Side-chain changes in a nanobody against a DUF4760 protein

The starting design was a 115-residue nanobody (VHH) that sat with all three CDR loops against a helical surface of a DUF4760 domain-containing protein from Rhodobacterales. Nothing was measured; every structure and outcome here came from computational prediction.

Target: MSPEAWSALANWVMAIAAAAGAFAAYIGLNTWKSQSIWQADHELARKALITLYRYRDSLYSVRHPAMRNDETRLDGDDAEHLSADQQRRQGVIVAYTRRWGQHAHAKNELDALLIEADAVWGPELTSLVKPLRDLEHELFVYIVLHLDAHLRIDTDLQKSYREILRTKRDILYDVMSEKDEFRMDFSHHLGAAEDYLRDKLGRSK

Starting design: QLQLVESGGGLVQAGGSMRLSCAASRNTYLFQMGWHRQAPGKQRELVAKIEFFLTSYADSVKGRFTISRDNTKNTVYLQMNSLKVEDTAVYYCAAGEDFGGFSYWGQGTQVTVSS

Folding the sequences together gives this model.
Amino acid sequence: MSPEAWSALANWVMAIAAAAGAFAAYIGLNTWKSQSIWQADHELARKALITLYRYRDSLYSVRHPAMRNDETRLDGDDAEHLSADQQRRQGVIVAYTRRWGQHAHAKNELDALLIEADAVWGPELTSLVKPLRDLEHELFVYIVLHLDAHLRIDTDLQKSYREILRTKRDILYDVMSEKDEFRMDFSHHLGAAEDYLRDKLGRSK
Amino acid sequence: QLQLVESGGGLVQAGGSMRLSCAASRNTYLFQMGWHRQAPGKQRELVAKIEFFLTSYADSVKGRFTISRDNTKNTVYLQMNSLKVEDTAVYYCAAGEDFGGFSYWGQGTQVTVSS
Repeated sequence: MSPEAWSALANWVMAIAAAAGAFAAYIGLNTWKSQSIWQADHELARKALITLYRYRDSLYSVRHPAMRNDETRLDGDDAEHLSADQQRRQGVIVAYTRRWGQHAHAKNELDALLIEADAVWGPELTSLVKPLRDLEHELFVYIVLHLDAHLRIDTDLQKSYREILRTKRDILYDVMSEKDEFRMDFSHHLGAAEDYLRDKLGRSK
Repeated sequence: QLQLVESGGGLVQAGGSMRLSCAASRNTYLFQMGWHRQAPGKQRELVAKIEFFLTSYADSVKGRFTISRDNTKNTVYLQMNSLKVEDTAVYYCAAGEDFGGFSYWGQGTQVTVSS
């Protein structure tokens, strides 16, 4: 083999090695980017499921049929000039306000999560959660009507609110079974959001 | 984010009535909503608020003022009855996301009660 042929061969070997090295680096970088994206999506989806279950559990707690004494407790100053009946009525309003306040915490966490999910994945999760927000709104309005119908002194106005209340499904208390329409509707729509998030986790059903 | 616009203020005689409105740019049922007022030379004071289902009032207005909410119109009202000269102030609508302080404020509406 001539010196010129040997130099040409060496140059070709080095050129092929450099190209192979560049190609391997390109493949390695793309693989690392894909794995990093997958891990970010997986972490966001897990966080979203946990946040969604906390939202569910807090909303279900608003509907809990048993109301504890510590939930109805009035500030001593607020109670000082109230009759026993007024204290009882006020205690119920305070209990629902406390329950809803705790739910508002879970709602704020979900809102922050949905902003992140919209930025990363687009609006699909927010659209799937909207029916859950509609059920939340229905419950809020029902509680408002219920409290107004039972706390107003004007009997004609209370009769009007009670008539409106009779046209609506009774969702105040959780029946704690499959017979509860509100629970079943919520679980149905929650299932759609769960399925979307489980696809992001790679756990299709 | 949340924008609040007050309306309904003006001049009214003592013993009269007036209704203030606060139009919100979004549904407010997940906010606490309140009315504050600031008389000339005085600090802004809370007049009335609605915390989800609970209403509360300053002692100076109890029995005379009523806060209410119409979620279908994204509007909060302040019904002011038996107005006194001391009620003269700029009235502000405010909103907050939690039981904490109020984070969103309107520009205010003037209420003047003449004797």

Residues were numbered sequentially along each chain, without an antibody scheme. In the binder's CDR2, Phe53 lay among target Tyr96, Thr97, Trp100, Phe140, Ile143, Val144 and Leu147, flanked by binder Phe52 and Leu54. Tyr29 and Leu30 of CDR1 met the target around Trp100 and Glu136, and Phe99 of CDR3 rested on target Thr97 and Gly101. Each design was made from, and compared with, the best one so far, called the template.

Design 1 was Glu51→His + Phe52→Thr, both in CDR2. Glu51 had grazed target Thr97, while Phe52 had covered target Thr97, Trp100 and Gly101. The result was a large predicted loss, with no reliable pose. Threonine may have covered too little of that surface, though the histidine could also have contributed.

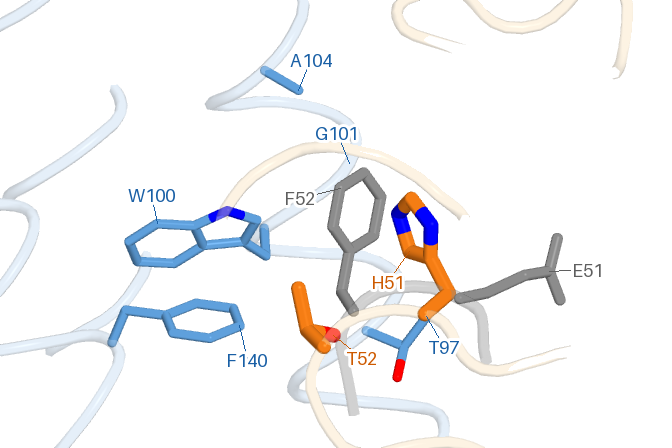
Glu51→His + Phe52→Thr laid onto the template's pose, with old side chains in gray, new ones in orange and target residues, including Thr97, Trp100 and Gly101, in blue. Dashes in these pictures mark polar contacts in a single prediction; the text follows the consensus of the predictions, so the two can differ.

Design 2 combined Tyr29→Leu + Phe53→Asp. Tyr29 had touched target Trp100, His137 and Phe140 and hydrogen-bonded to Glu136; Phe53 had filled the target pocket around Ile143, Val144 and Leu147. A predicted loss followed, and the binder's placement became uncertain. Burying a carboxylate among nonpolar side chains was a likely cost.

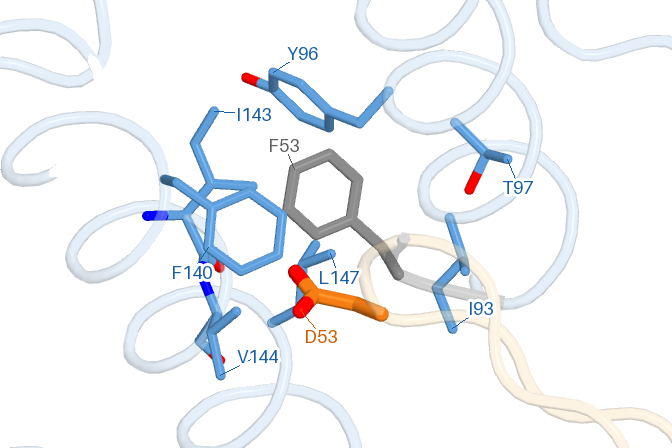
Phe53→Asp laid onto the template's pose, near target Tyr96, Phe140, Ile143 and Leu147.

Design 3 carried Tyr29→Leu + Leu30→Ser in CDR1. Both old residues had touched target Trp100 and Glu136, and Leu30 had also reached target Lys107. The prediction was essentially unchanged, so the template stayed. Leu29 kept only target Phe140, and Ser30 hydrogen-bonded to target Asn108, perhaps offsetting the reduced packing.

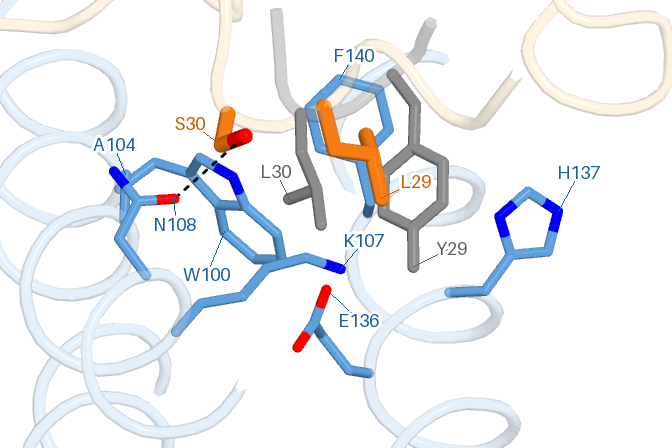
Tyr29→Leu + Leu30→Ser beside target Trp100, Asn108, Glu136 and Phe140.

In design 4, Phe52→Ile + Leu54→Ile replaced the ring over target Trp100 and a leucine that had met target Val94 and Thr97, with a backbone hydrogen bond to the latter. The predicted loss was large. No dependable pose emerged; two β-branched side chains may have fitted this loop poorly.

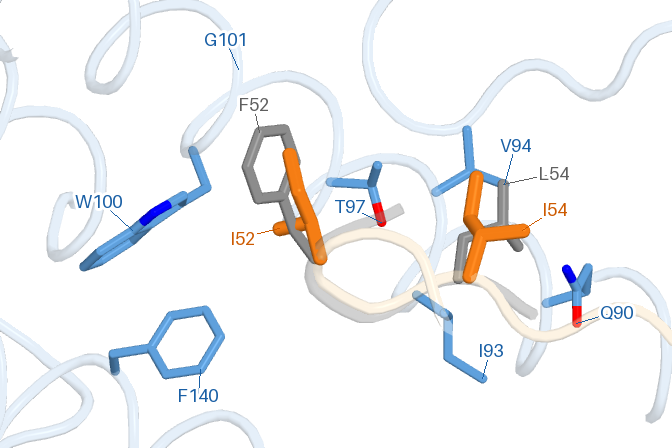
Phe52→Ile + Leu54→Ile with target Val94, Thr97 and Trp100.

Design 5, Tyr29→Leu + Phe52→Ala, removed two rings that had both leaned on target Trp100. It gave a large predicted loss and could not be placed with confidence. Since Leu29 had been tolerated in design 3, the starting pose probably relied on the bulk of binder Phe52.

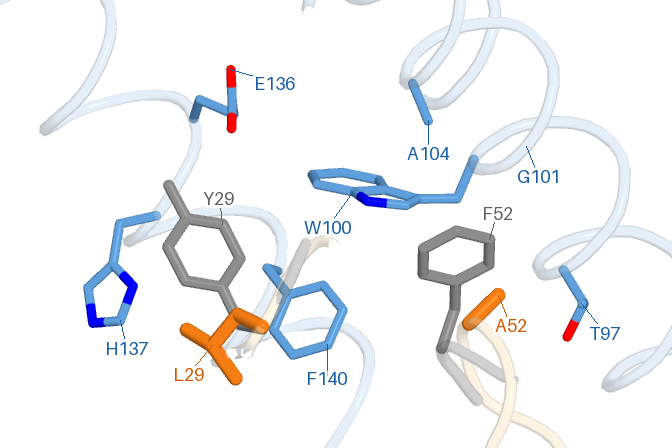
Tyr29→Leu + Phe52→Ala laid onto the template's pose, near target Trp100, Gly101 and Phe140.

Design 6 made the changes Glu51→Gln + Glu97→Asp. Binder Glu51 had only brushed target Thr97, and binder Glu97, in CDR3, had only brushed target Asn108. This was a predicted loss, without a settled pose. Such faint contacts did not explain it.

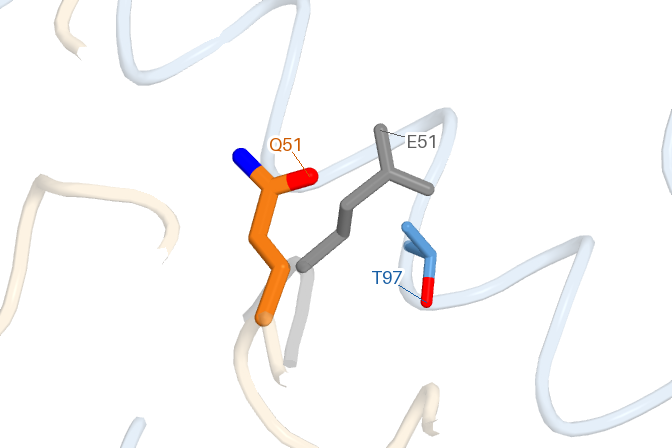
Glu51→Gln laid onto the template's pose, next to target Thr97.

Design 7 was Tyr29→Ile + Leu30→Asp, replacing the CDR1 pair that had spanned target Trp100, Lys107, Glu136, His137 and Phe140. It came out about level with the template and was not kept. Ile29 touched target Phe140, while Asp30 formed a salt bridge with target Lys107 but sat near target Glu136, so attraction and repulsion may have cancelled. Binder Leu54 also left target Val94.

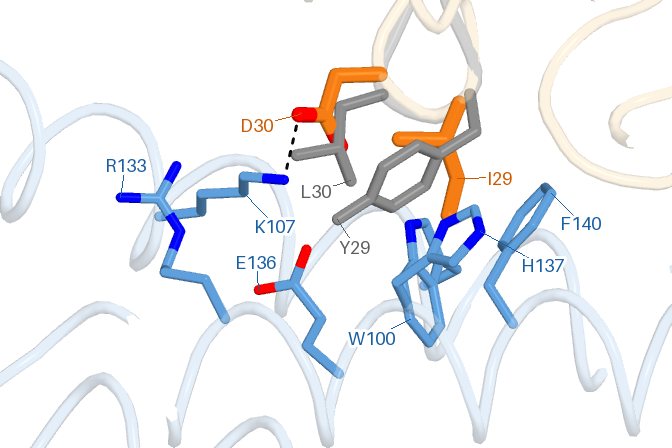
Tyr29→Ile + Leu30→Asp among target Lys107, Glu136 and Phe140.

Design 8 paired Tyr29→Asn + Phe53→Met, changing the ring beside target His137 and the ring in the target's nonpolar pocket. A large loss was predicted, and no clear pose remained. Flexible methionine may have filled the pocket less well than a flat ring, but its effect could not be separated from the asparagine's.

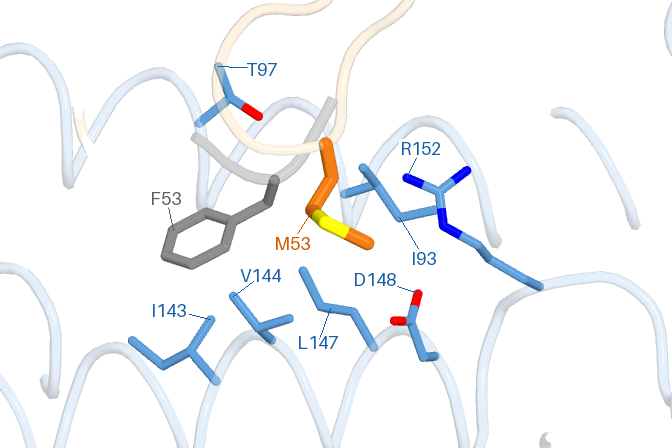
Phe53→Met with target Ile143, Val144 and Leu147.

In design 9 the changes were Tyr29→Leu + Phe99→Tyr. Tyr29 had hydrogen-bonded to target Glu136, and Phe99 had lain on target Thr97 and Gly101. The pair brought a predicted loss. Binder Leu29 and Leu30 both touched target Phe140, while Tyr99 met target Ala104 and His105 and hydrogen-bonded to the Gly101 backbone. Accommodating the hydroxyl may have drawn the ring off target Thr97 for too little return.

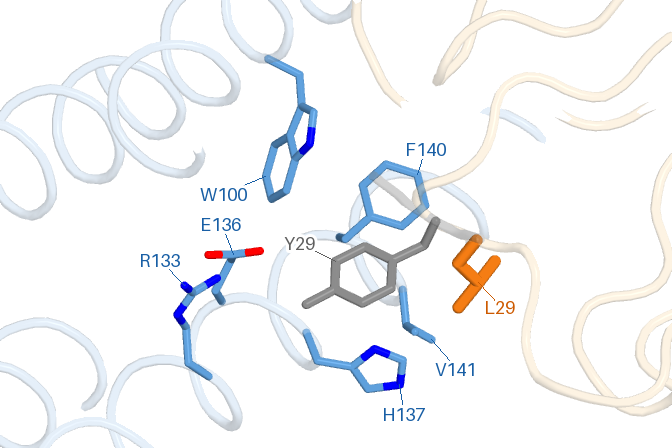
Tyr29→Leu near target Trp100, Glu136, His137 and Phe140.

Design 10, Leu30→Ile + Phe99→His, altered the leucine against target Trp100, Lys107 and Glu136 and the ring over target Gly101. The outcome was a large predicted loss with an uncertain pose. Glycine leaves a flat patch on a helix, which the smaller, more polar histidine may have covered poorly; branching at binder position 30 was another possible cost.

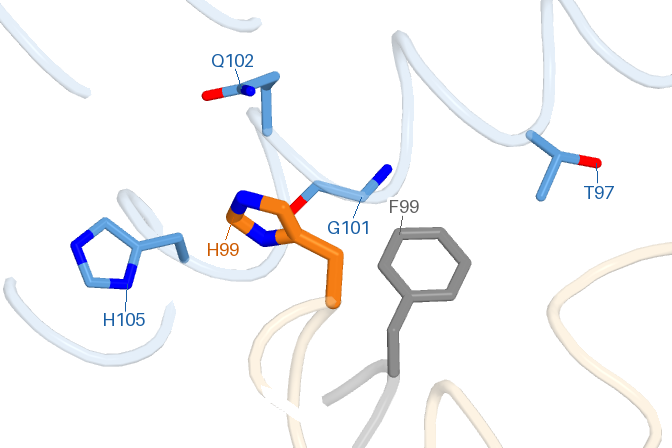
Phe99→His beside target Thr97, Gly101 and His105.

Design 11 introduced Tyr29→Ile + Leu54→Ala. Tyr29 had contacted target Trp100, Glu136, His137 and Phe140, and Leu54 target Val94 and Thr97. This was a predicted gain, and the design became the template. The pose shifted: Ile29 met target Val141, and Ala54 kept the packing and backbone hydrogen bond to target Thr97. Binder Phe31 came onto target Trp100 and Phe140, and binder Phe52 also reached Phe140, while binder Leu30 and Phe99 left target Lys107 and Gly101, respectively. Ile29 had brought no gain in design 7, so the smaller residue at 54 may have helped the binder resettle, although neither change was tested alone.

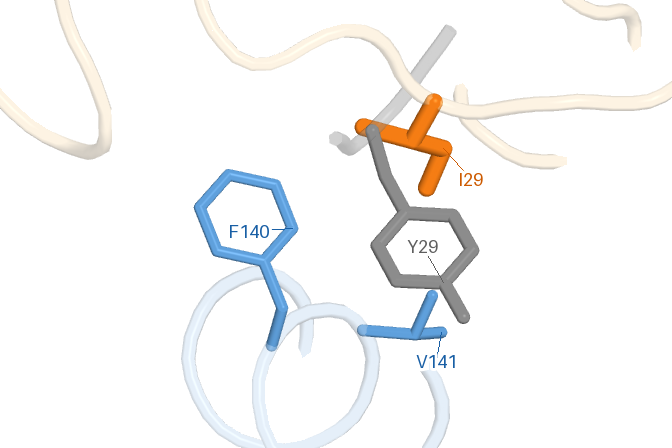
Tyr29→Ile by target Phe140 and Val141, with the old binder laid onto the new pose.

Design 12 applied Thr28→Ile + Ile29→Tyr to CDR1 of this template. Thr28 had lightly touched target His137, and Ile29 had rested on target Val141. The prediction showed a large loss and no trustworthy pose. Tyrosine had fitted the starting arrangement but was perhaps too bulky for the shifted one, and Ile28 may have added to the cost.

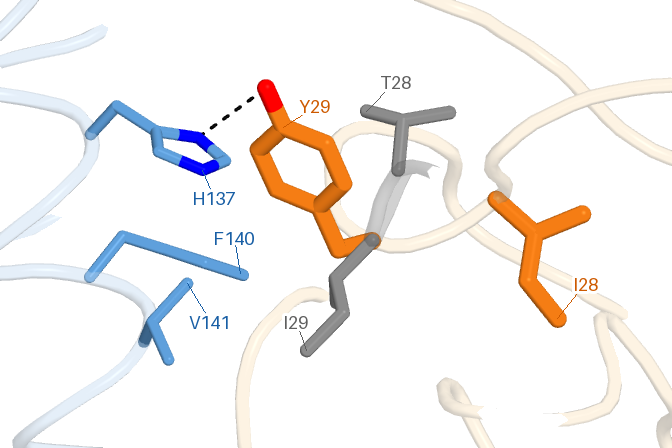
Thr28→Ile + Ile29→Tyr with target His137, Phe140 and Val141.

Design 13 was Thr28→Ile + Phe31→Ile, changing the threonine near target His137 and the CDR1 ring on target Trp100 and Phe140. It produced a large predicted loss, leaving the placement unresolved. Lost aromatic packing was a plausible cause, but so was Ile28, shared with design 12.

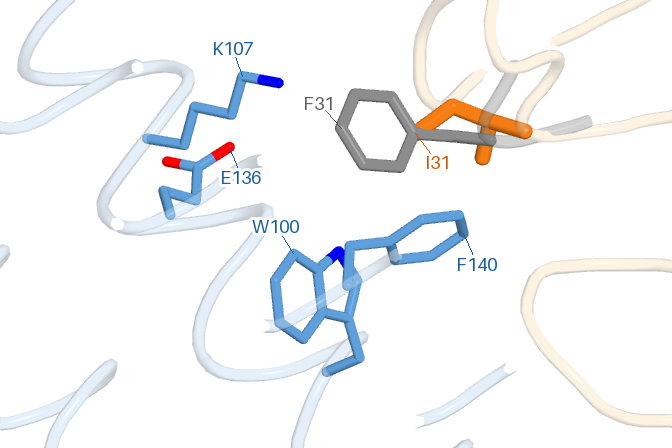
Phe31→Ile near target Trp100, Lys107 and Phe140.

Design 14 carried Phe31→Met + Phe52→Ile. Both phenylalanines had pressed against target Trp100 and Phe140. A large predicted loss resulted, with no convincing pose. Both replacements were nonpolar, which suggested that hydrophobicity alone was insufficient at this patch.

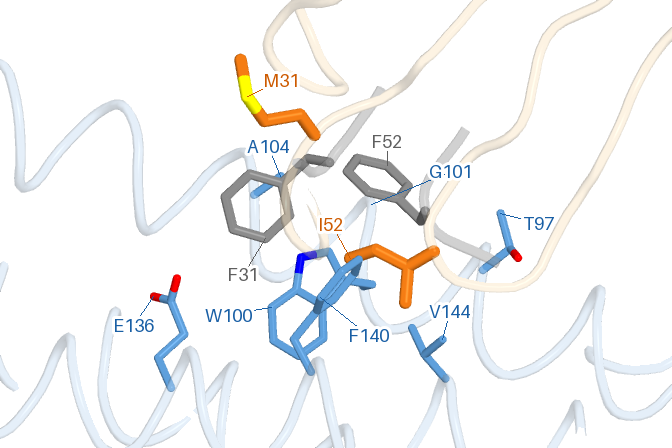
Phe31→Met + Phe52→Ile laid onto the template's pose, beside target Trp100 and Phe140.

Design 15, Phe31→Leu + Phe52→Leu, replaced the same rings on target Trp100 and Phe140. Again the predicted loss was large and the pose uncertain. Leucine has no β-branch, so removing both rings from the target's aromatic surface seemed the likelier common cause.

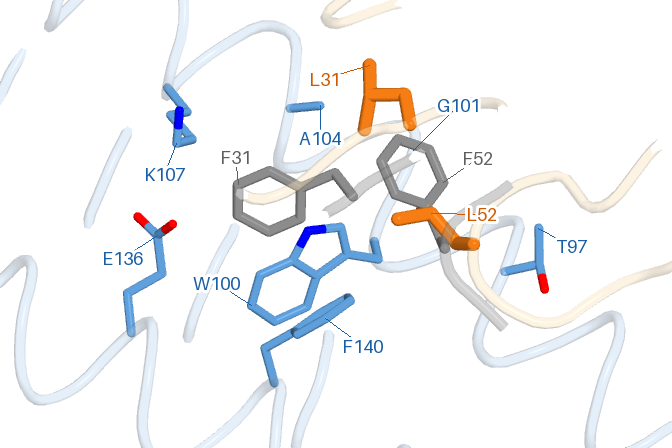
Phe31→Leu + Phe52→Leu with target Trp100, Ala104 and Phe140.

Design 16 combined Phe52→Ala + Asp98→Asn. Phe52 had lain on target Trp100 and Phe140, while Asp98, in CDR3, had made no steady contact. The result was a large predicted gain, and both changes passed into the template. Ala52 touched target Phe140, which Asn98 just grazed. Binder Phe31 left target Trp100 and Phe140, binder Leu30 settled on target His137 and Phe140, and binder Glu97 formed a salt bridge with target Lys107. Less bulk and less negative charge may together have let the loops repack. Ala52 had been part of a large loss in design 5, so its value apparently depended on its surroundings.

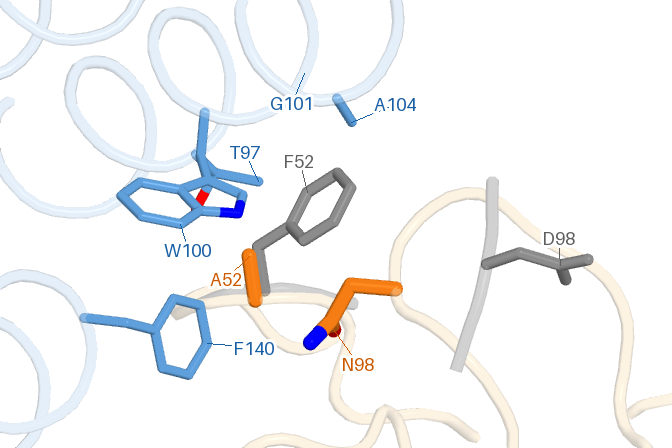
Phe52→Ala + Asp98→Asn near target Trp100, Ala104 and Phe140.

In design 17, Ala54→Leu + Asn98→Asp restored two starting residues. Ala54 had packed against and hydrogen-bonded to target Thr97, and Asn98 had skimmed target Phe140. The reversal gave a large predicted loss. Leu54 touched target Val94 and Thr97 without the backbone bond, and Asp98 brushed target Asn108. Binder Phe31 returned to target Trp100 and Phe140, and binder Thr28 hydrogen-bonded to target His137, but the binder's new Leu30 packing and Glu97 salt bridge disappeared. The template's arrangement thus seemed to need Ala54, Asn98 or both.

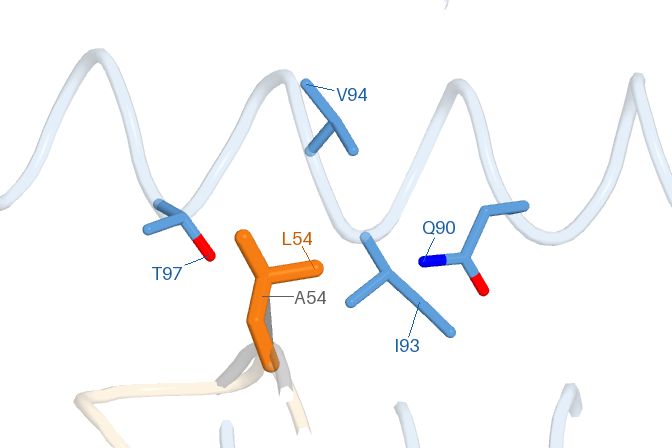
Ala54→Leu beside target Ile93, Val94 and Thr97.

Design 18 was Phe53→Lys + Phe99→Asn. Phe53 had occupied the nonpolar pocket, with a backbone hydrogen bond to target Arg152, and Phe99 had covered target Thr97, Trp100, Gly101 and Ala104. The predicted loss was large, and the binder had no well-defined position. A charge in the pocket and a small amide on the flat helix face probably both fitted badly.

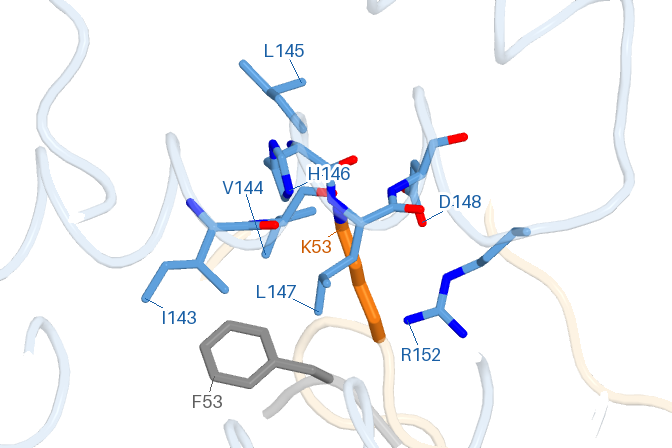
Phe53→Lys laid onto the template's pose, near target Ile143, Val144, Leu147 and Arg152.

The best overall was design 16, carrying Tyr29→Ile + Phe52→Ala + Leu54→Ala + Asp98→Asn. It showed a large predicted gain over the start, with a confidently modelled interface.

Final design: QLQLVESGGGLVQAGGSMRLSCAASRNTILFQMGWHRQAPGKQRELVAKIEAFATSYADSVKGRFTISRDNTKNTVYLQMNSLKVEDTAVYYCAAGENFGGFSYWGQGTQVTVSS

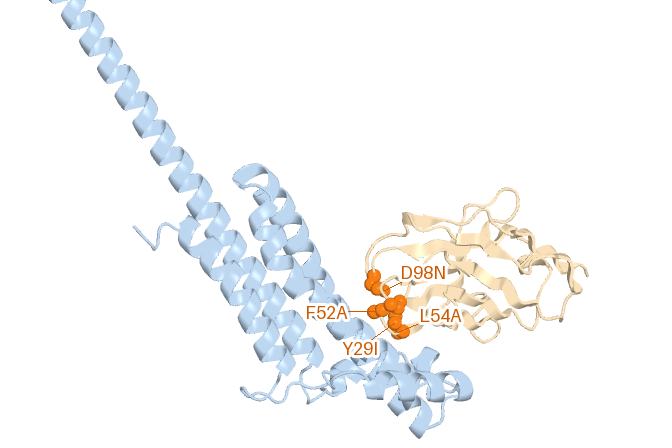
The whole final complex, with the target in pale blue, the binder in pale orange and side chains that differ from the start as orange spheres.

The predictions favored a binder with Phe53 in the pocket lined by target Tyr96, Thr97, Trp100, Phe140, Ile143, Val144 and Leu147, and Phe99 over target Gly101 and Ala104. Alanines on both sides of Phe53 were favored when accompanied by binder Ile29 and neutral Asn98, with Ala54 holding its backbone hydrogen bond to target Thr97. In CDR1, aliphatic side chains suited the final pose, Ile29 on target Val141 and Val144 and Leu30 on target His137 and Phe140. Around this core, binder Glu97 and framework Lys62 formed salt bridges with target Lys107 and Asp78, respectively, and framework Asp70 touched target Leu157; those framework positions were never varied.

The predictions disfavored every design that replaced binder Phe53, Phe99 or Phe31, put threonine, isoleucine or leucine at 52, or restored Leu54 and Asp98 together. New polar contacts from binder positions 30 and 99 brought no predicted gain. All changes came in pairs, so these preferences applied most firmly to the combinations tried.